# Antibody mutations against a polymerase beta nucleotidyltransferase domain

The target is a polymerase beta nucleotidyltransferase domain-containing protein from Candidatus Taylorbacteria.

Target sequence: MMNFGLSEENTQTILETIRPYKEIEQAVIFGSRAMGNFKPTSDIDIALKGNISQTVINKIWGFLNDEAPRFPYKVDVLDYNAISNAELRKYIDTYGKVFFDRAKH

Starting antibody Fv, numbered sequentially along each chain: VH: EVKLVESGGGLVQPGGSRKLSCAASGFTFSDYGMAWVRQAPGKGPEWVAFITRKGVKKYYADTVTGRFTISRENAKNTLYLEMSSLRSEDTAMYYCARSPGEGRSEHIFAYWGQGTSVTVSS VL: DVVMTQTPLSLPVSLGDQASISCRSSQSLLSFIGINYLHWYLQKPGQSPKLLIYKGSNRFSGVPDRFSGSGSGTDFTLKISRVEAEDLGVYFCSQDRSRGVTFGGGTKLEIK

Predicted starting complex, target first:
């Protein structure tokens, strides 16, 4: 069974895009893909934890949405520490699933 | 100053072909997604096509899919629209447009050219 | 396709009036992270459209603060607090929720 409705290839695409940025400590998938109620066309919602610049957020977003070969998904990438919406932050804390953790490498 | 200049419009017969160009200056062209948007006389805009900053991904409105091809030459700061099997409903002013953000090819049209007119008349 | 419906089609005003323009989408434009993929443009006579507001409420660079966007999901409003002569023209909303773009039919802001 594919994780979050993603193939291993697509999962690795996300991980390989994130891994080079040492300031990223964790990546958390949330939204319908974390809940299991996604459609094939559902967004991939990713929160990045760490001391992350907007430049890095933009580079990850741009690669996944604009450049990644054989990667058809629309991805929302956000900086967890920059979230101003308390309800969204609580949702991510409660239902989000960690899928990258630099401490485990 | 961001500047977008369209060219290549004109009169064409139904079923004909036309290639539009958009010359870009005043910004790093390869950092931005680009679009074609058309506007028929007296009507609102209609998005036609979008191309990501490196040209890897292309998107088309249903009304033009299979007939139009968007492309770009980043080394020449030029965006293209190849149109074939033209119909009278393709008659419009064709605008080149740029996304707002460096490094992200969002489908938001921050800057527009002045347009080039295409008339498909029998 | 996501259908964008604007009201009114024509909005006569006097200079200095407040104006409100409505845009309704056939599907929600709100993403899970709280972004509304709804944008506003102004097209002055003889000109190409210009971006005013993006993602529901963000003013584009150089846009006066008398323009504000509000709303969420399917119902959106553009407000002009004090209409000036340079604000006259046709206003369009657009959406890009799922990579396809559609525009509303427009609202003409004109002098009474």
């Amino acid at each position: 069974m594919m994780n979050f409705g993603l193939s291993e290839e697509n999962t690795q695409t996300i991980l390989e895009t994130i891994r080079p940025y040492k300031e990223i400590e964790q990546a958390v998938i949330f939204g319908s893909r974390a809940m299991g109620n996604f459609k094939p066309t559902s967004d991939i919602d990713i929160a990045l934890k760490g001391n992350i610049s907007q430049t890095v957020i933009n580079k990850i977003w741009g690669f996944l949405n604009d450049e990644a070969p054989r990667f058809p998904y629309k991805v929302d990438v956000l900086d967890y520490n920059a979230i101003s919406n308390a309800e969204l932050r609580k949702y991510i804390d409660t239902y989000g699933k960690v899928f990258f953790d630099r401490a485990k490498h | 100053e961001v500047k977008l200049v369209e060219s290549g419009g004109g009169l064409v017969q139904p079923g004909g072909s036309r290639k539009l160009s958009c010359a870009a200056s005043g910004f790093t062209f390869s950092d931005y997604g680009m679009a074609w948007v058309r506007q028929a006389p007296g009507k609102g805009p209609e998005w036609v096509a979008f191309i990501t900053r490196k040209g890897v991904k292309k998107y088309y409105a249903d009304t033009v899919t299979g007939r139009f091809t968007i492309s770009r030459e980043n080394a020449k700061n030029t965006l293209y629209l190849e149109m074939s099997s033209l119909r009278s409903e393709d008659t419009a002013m064709y605008y080149c447009a740029r996304s707002p953000g460096e490094g992200r090819s969002e489908h938001i049209f921050a800057y527009w050219g002045q347009g080039t007119s295409v008339t498909v008349s029998s | 396709d996501v259908v964008m419906t604007q009201t009114p089609l024509s909005l006569p005003v006097s200079l200095g009036d407040q104006a409100s323009i409505s845009c309704r989408s056939s599907q929600s434009l709100l993403s899970f992270i709280g972004i509304n993929y709804l944008h506003w443009y102004l097209q002055k006579p003889g000109q190409s459209p210009k971006l005013l507001i993006y993602k529901g409420s963000n003013r584009f660079s150089g846009v006066p603060d008398r323009f504000s966007g509000s709303g969420s999901g399917t119902d959106f409003t553009l407000k002009i607090s004090r209409v000036e002569a340079e604000d006259l023209g046709v206003y369009f909303c657009s959406q890009d929720r799922s990579r396809g773009v559609t525009f509303g039919g427009g609202t003409k802001l004109e002098i009474k």

The structures and binding effects described here, however plausible, are computed rather than measured.

## 1. Light-chain F32I

Q: Light-chain F32, in CDR-L1, rests against target F30, G31, L88 and Y91. Claim: the F32I mutant and the starting design are predicted to bind about equally. True or false?

A: False; the mutant is predicted to bind better and becomes the best design so far. Isoleucine keeps target F30 and Y91, trading G31 and L88 for D45, while heavy-chain K57 gains a hydrogen bond to the target's L64 backbone. A compact, branched side chain may fit these aromatic rings better.

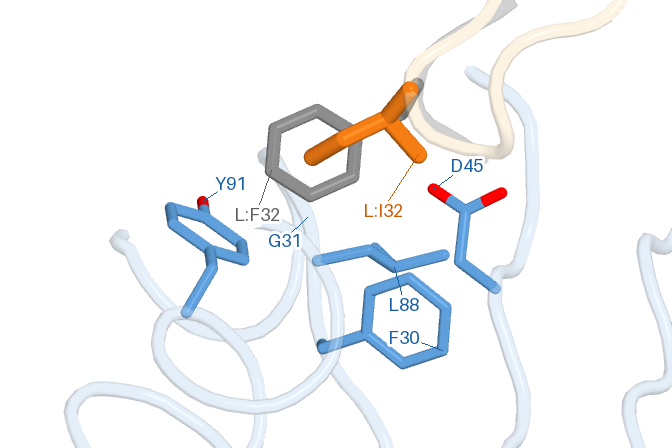
Light-chain F32I beside target F30, G31, D45, L88 and Y91, with the old side chain gray, the new one orange and target residues blue. Throughout, dashed lines are the polar contacts of just the one model drawn; the description keeps to bonds found in a majority of the models.

## 2. Heavy-chain R104G

Q: Heavy-chain R104, in CDR-H3, hydrogen-bonds to target N58 and lies against W61. True or false: the R104G mutant is predicted to bind less tightly than the best design so far.

A: False; predicted binding is roughly equal, and arginine stays. Glycine gives up those contacts, but its backbone hydrogen-bonds to target D66, which may offset the loss.

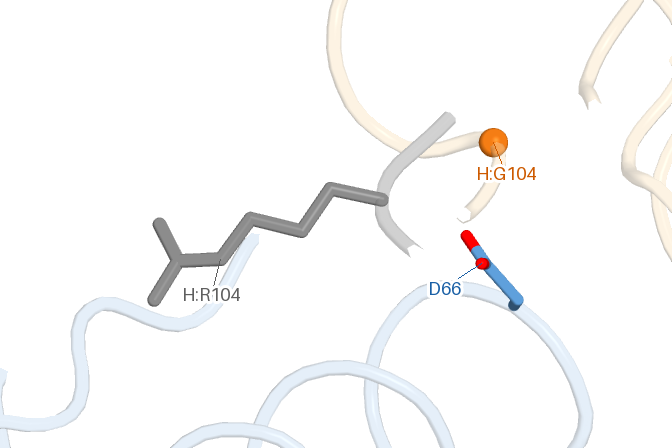
Heavy-chain R104G near target D66, with the old binder laid onto the new pose.

## 3. Heavy-chain R104Y

Q: Heavy-chain R104Y puts an aromatic ring in place of the arginine touching target N58 and W61. Could it weaken the predicted interaction?

A: Yes, it is predicted to weaken it, and the mutant is dropped. Tyrosine still meets target W61 but loses the N58 hydrogen bond, apparently with nothing to compensate in this setting.

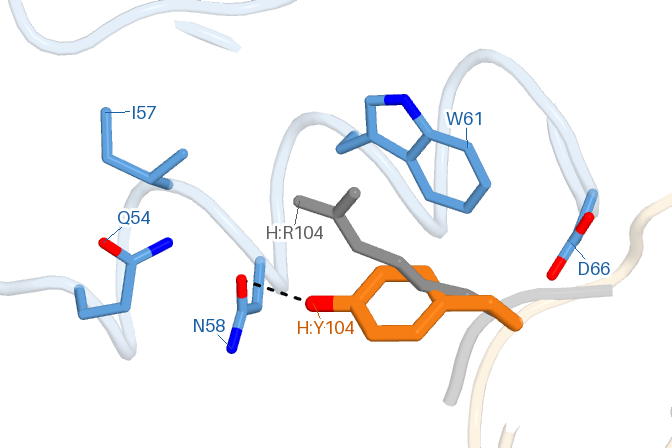
Heavy-chain R104Y with target Q54, I57, N58, W61 and D66.

## 4. Light-chain R97A

Q: Light-chain R97, in CDR-L3, forms a salt bridge with target D43 and hydrogen-bonds through its backbone to target K74, a nearby like charge. For R97A, in which direction does predicted binding move, if any?

A: Downward: predicted binding deteriorates, so arginine stays. Alanine preserves the backbone bond but loses the salt bridge, and other contacts lapse, including light-chain I32 with target D45. Attraction to D43 seems to outweigh any repulsion from K74.

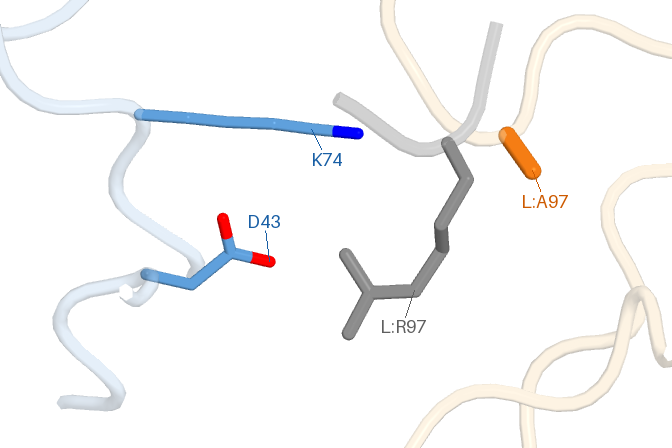
Light-chain R97A with target D43 and K74.

## 5. Heavy-chain G103L

Q: Heavy-chain G103, in CDR-H3, only grazes target G62 and D66. Which predicted bin suits G103L: stronger binder, weaker binder or no change?

A: Stronger binder, by prediction, so G103L is carried forward alongside light-chain F32I. Leucine lightly brushes target N58, K59, G62 and D66. Light-chain R99 gains a hydrogen bond to the target's N65 backbone, while light-chain Y37 leaves target K74. These contacts explain little; replacing flexible glycine may steady the loop.

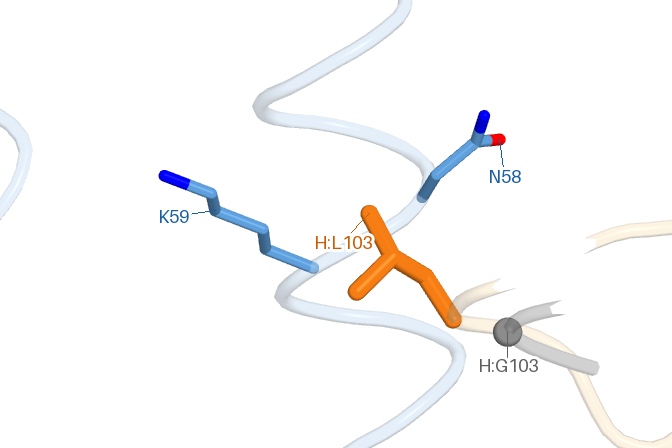
Heavy-chain G103L with target N58 and K59.

## 6. Heavy-chain E106H

Q: Heavy-chain E106, in CDR-H3, leans on target W61. Claim: the E106H mutant and the best design so far are predicted to bind about equally. True or false?

A: False; the mutant is predicted to bind far worse and is discarded. Histidine touches target W61, N65 and D66, hydrogen-bonding to the last. Although other new contacts appear, heavy-chain R104 loses its hydrogen bond to target N58, and heavy-chain S105 its backbone bond to D66. The loop may be rearranging unfavorably, but the contacts do not explain so large a drop.

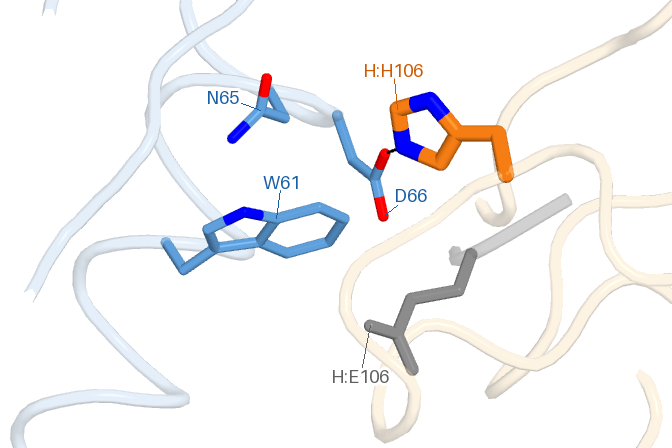
Heavy-chain E106H with target W61, N65 and D66.

## 7. Heavy-chain T52H

Q: Heavy-chain T52, in CDR-H2, sits against target D66 and hydrogen-bonds to its backbone. True or false: the T52H mutant is predicted to bind less tightly than the best design so far.

A: True, predicted binding is far weaker, and threonine stays. Histidine still touches and hydrogen-bonds to target D66, but no longer to its backbone. Threonine's short reach probably places its hydroxyl where a bulkier ring cannot substitute.

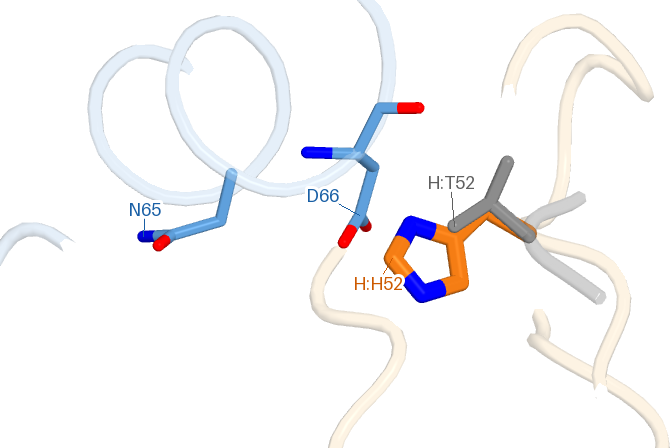
Heavy-chain T52H with target N65 and D66.

## 8. Heavy-chain T52I

Q: Heavy-chain T52I replaces the threonine bonded to the target's D66 backbone with a similarly branched, nonpolar residue. Could it weaken the predicted interaction?

A: Yes, it is predicted to weaken it greatly, and it is not kept. The mutant cannot be placed reliably on the target, so its contacts are unknown. Losing the hydroxyl is a plausible cause.

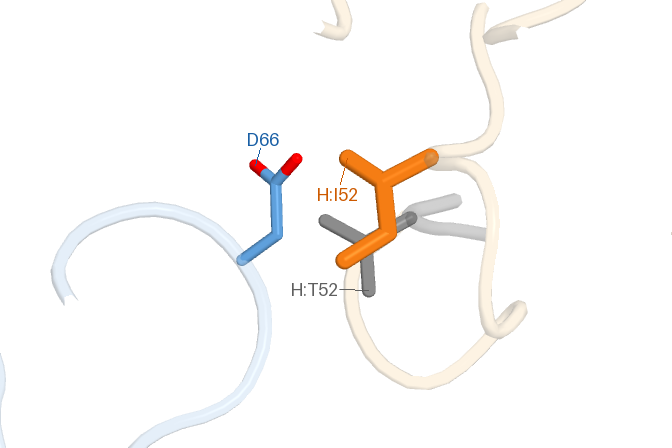
Heavy-chain T52I with target D66.

## 9. Light-chain I32F/D96S/R99W

Q: Light-chain I32 contacts target F30, D45 and Y91. In CDR-L3, D96 skims target K74, while R99 rests on it and hydrogen-bonds to target N65 and the backbones of N65, P72 and Y73. For I32F/D96S/R99W, which way does predicted binding move, if at all?

A: Downward: predicted binding worsens, and the set is dropped. Phenylalanine touches target F30, G31 and Y91, serine hardly reaches K74, and tryptophan lies on K74 without arginine's hydrogen bonds. Undoing F32I and losing those bonds could both contribute, but the effects cannot be separated.

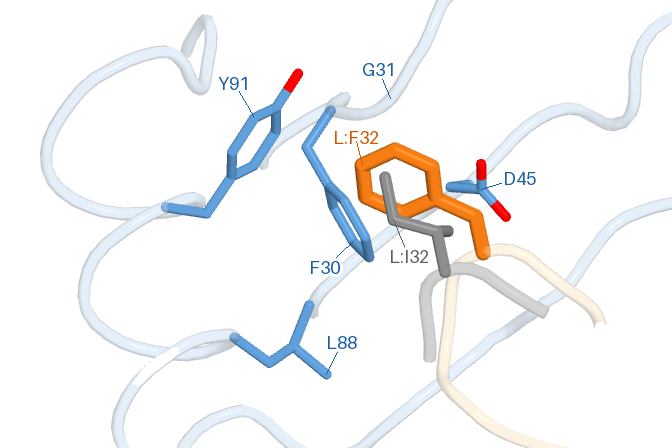
Light-chain I32F with target F30, G31, D45, L88 and Y91.

## 10. Heavy-chain T52R

Q: Heavy-chain T52R puts a positive charge where threonine bonds to the backbone of acidic target D66. Is the prediction stronger binder, weaker binder or no change?

A: A much weaker binder is predicted, so threonine remains. Arginine and neighboring heavy-chain R53 form salt bridges with target D66, but the backbone bond disappears, as do hydrogen bonds elsewhere to target N58, N65 and A68. Charge pairing apparently cannot replace threonine's close fit.

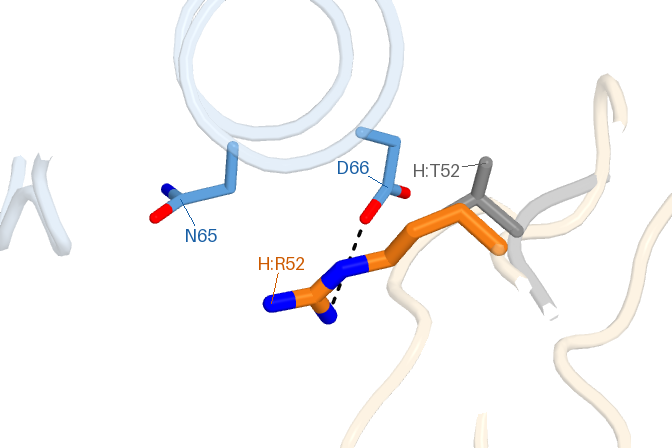
Heavy-chain T52R with target N65 and D66.

## 11. Heavy-chain T52A/R104G with light-chain S98F

Q: Heavy-chain T52 bonds to the target's D66 backbone, heavy-chain R104 contacts target N58 and W61, and light-chain S98 grazes target K74. Is T52A/R104G/S98F worth synthesizing for tighter binding?

A: No, it is predicted to bind far worse and is set aside. No trustworthy bound arrangement emerges. Loss of threonine's hydroxyl would fit the earlier results, but no single mutation can be blamed.

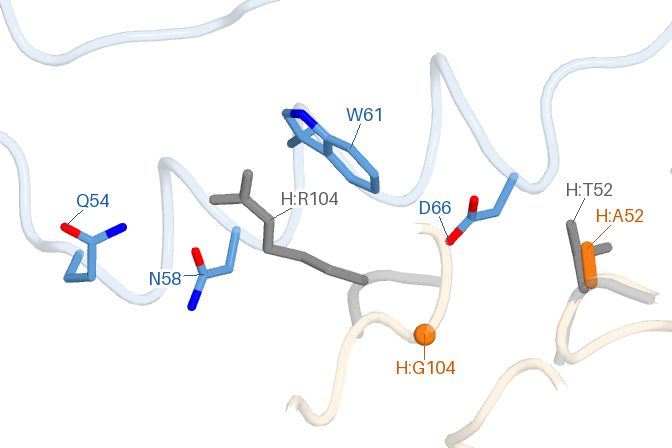
Heavy-chain T52A/R104G near target Q54, N58, W61 and D66, with the mutant laid onto the earlier design's pose.

## 12. Light-chain D96Y

Q: Light-chain D96 makes only glancing contact with target K74. Where does the prediction sort D96Y: stronger binder, weaker binder or no change?

A: Weaker binder, as computed, and aspartate stays. Tyrosine engages target K74 no more closely. Light-chain R99 loses hydrogen bonds to the target backbone at N65 and P72, and heavy-chain K57 at A68, suggesting that the large ring disturbs the surrounding fit.

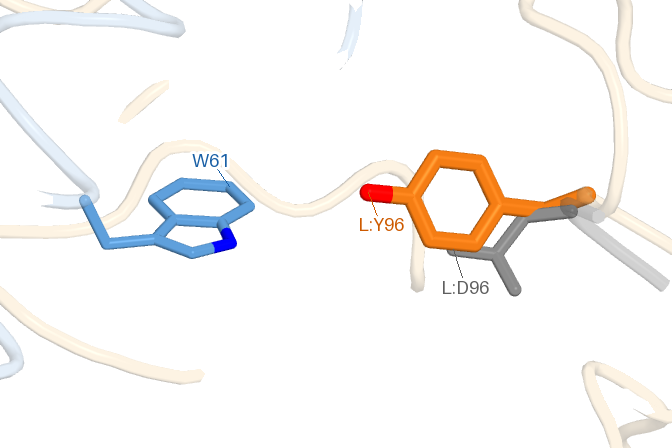
Light-chain D96Y with target W61.

## 13. Heavy-chain T52G/Y59W with light-chain R97K

Q: Heavy-chain T52 bonds to the target's D66 backbone, heavy-chain Y59 in CDR-H2 brushes target N65, and light-chain R97 engages target D43 and K74. Claim: T52G/Y59W/R97K and the best design so far are predicted to bind about equally. True or false?

A: False; the mutant is predicted to bind far worse and is dropped. Glycine and tryptophan only skim the target around D66, while lysine keeps the backbone bond to K74 but misses D43. Losing threonine's hydrogen bond and arginine's salt bridge probably matters, in unknown shares.

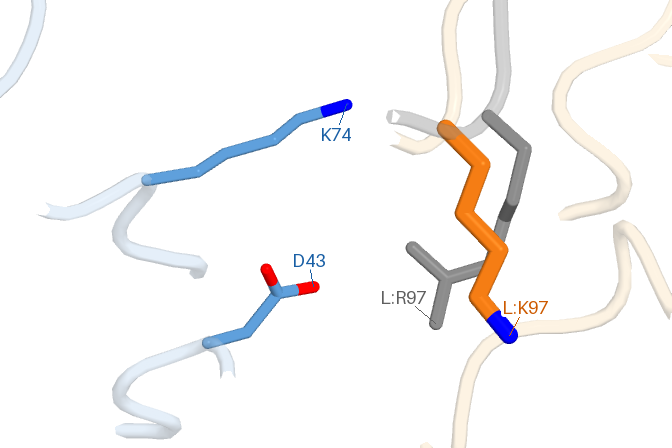
Light-chain R97K with target D43 and K74.

## 14. Heavy-chain R104Y with light-chain D96S/R99N

Q: Heavy-chain R104 contacts target N58 and W61. Light-chain D96 grazes target K74, while light-chain R99 rests on it and hydrogen-bonds to target N65, P72 and Y73. True or false: R104Y/D96S/R99N is predicted to bind less tightly than the best design so far.

A: False; it is predicted to bind more tightly, and the whole set is carried forward. Tyrosine lies against target W61 and D76 and hydrogen-bonds to the V77 backbone. Serine's backbone bonds to target K74, while asparagine makes no lasting contact. In the heavy chain, L103 now meets target W61 and R53 forms a salt bridge with target D66, though S105 loses its bonds to that aspartate and E106 brings a like charge near it.

R104Y alone and a combination containing D96S both fared worse earlier, so the gain appears to depend on context. Smaller light-chain residues may let CDR-H3 settle differently, but no mutation earns individual credit.

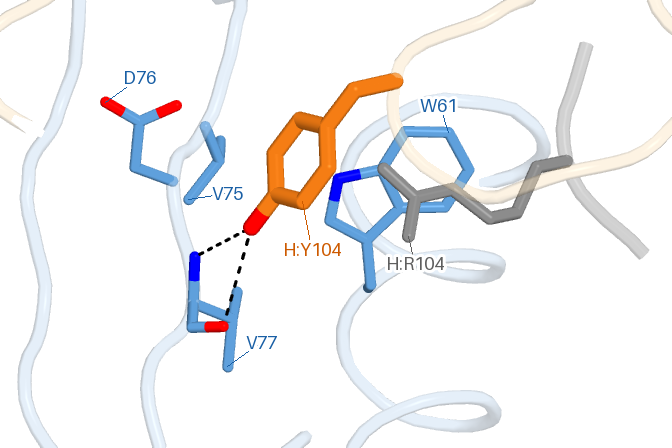
Heavy-chain R104Y near target W61, V75, D76 and V77, with the old binder laid onto the new pose.

## 15. Light-chain I32L

Q: Light-chain I32 nestles against target F30, D45 and Y91. Could I32L, a swap between isomers, weaken the predicted interaction?

A: Yes, it is expected to weaken it, so isoleucine stays. Leucine retains target F30 and Y91 but loses D45, and light-chain Y37 parts from target K74. Phenylalanine also misses D45, suggesting that shape matters here beyond hydrophobicity.

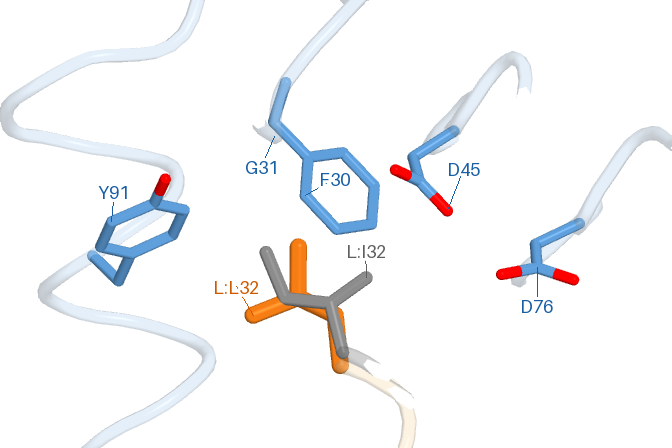
Light-chain I32L with target F30, G31, D45, D76 and Y91.

## 16. Heavy-chain T52K

Q: Heavy-chain T52 still touches target D66 and bonds to its backbone. For T52K, what is the direction of any predicted change in binding?

A: Downward: predicted binding deteriorates, and threonine is retained. Lysine exchanges the backbone bond for a salt bridge with target D66, and heavy-chain V56 loses contact with target E67. As with arginine, this seems a poor trade.

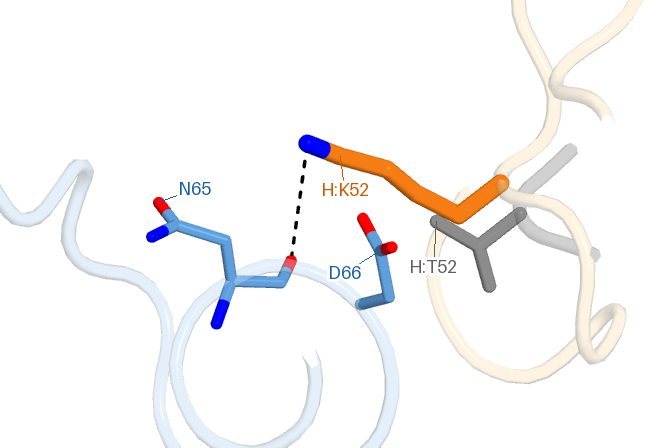
Heavy-chain T52K with target N65 and D66.

## 17. Light-chain R97K

Q: Light-chain R97 pairs with target D43 and bonds through its backbone to target K74. Is the charge-preserving R97K mutant worth synthesizing for tighter binding?

A: No, it is predicted to bind far worse, and arginine stays. Lysine loses both interactions and merely brushes target K74, which also loses its contacts with light-chain Y37 and S96. Arginine's longer reach and broad guanidinium group seem to matter more than charge alone.

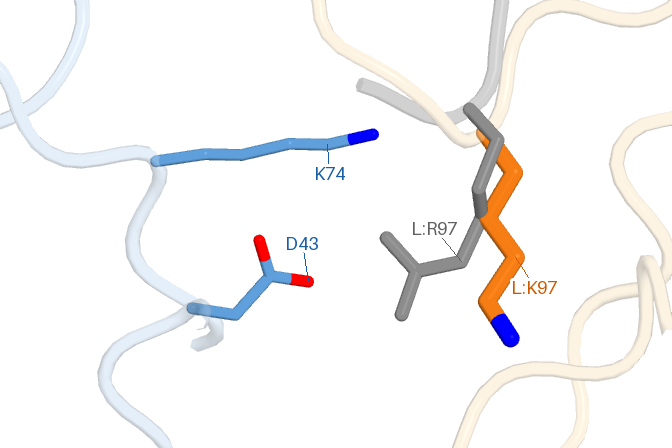
Light-chain R97K with target D43 and K74.

## What the predictions favor

The overall best design carries heavy-chain G103L/R104Y and light-chain F32I/D96S/R99N. It is predicted to bind far better than the start, with a confidently modelled interface.

Final sequence: VH: EVKLVESGGGLVQPGGSRKLSCAASGFTFSDYGMAWVRQAPGKGPEWVAFITRKGVKKYYADTVTGRFTISRENAKNTLYLEMSSLRSEDTAMYYCARSPGELYSEHIFAYWGQGTSVTVSS VL: DVVMTQTPLSLPVSLGDQASISCRSSQSLLSIIGINYLHWYLQKPGQSPKLLIYKGSNRFSGVPDRFSGSGSGTDFTLKISRVEAEDLGVYFCSQSRSNGVTFGGGTKLEIK

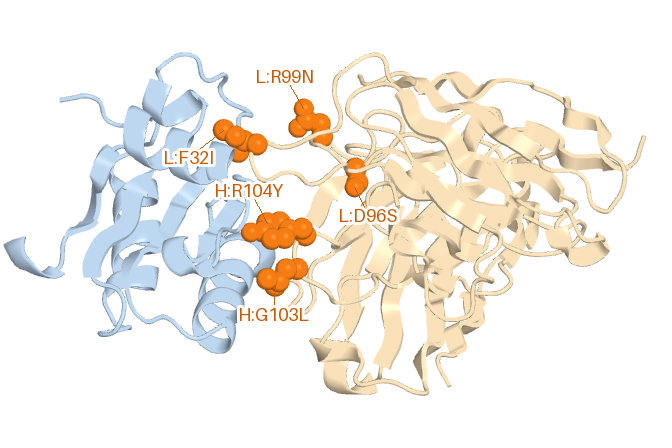
The whole final complex, with the target pale blue, the binder pale orange and side chains that differ from the start as orange spheres.

Against the target's helical D66 and E67, the predictions favor small, hydroxyl-bearing threonine at heavy-chain 52, supported by heavy-chain R53, K54, V56 and K57. Near target D43 and K74, they favor arginine at light-chain 97. Target F30 and Y91 suit isoleucine at light-chain 32, with light-chain I33 extending the nonpolar contact to target L78.

Around target W61, they favor leucine at heavy-chain 103 and glutamate over histidine at 106. Heavy-chain Y104 is supported only together with small, polar light-chain S96 and N99, in a design already carrying heavy-chain L103.

The predictions argue against replacing heavy-chain T52, even to gain a salt bridge. In the light chain, they disfavor alanine or lysine at 97, leucine or phenylalanine at 32, and bulky tyrosine at 96.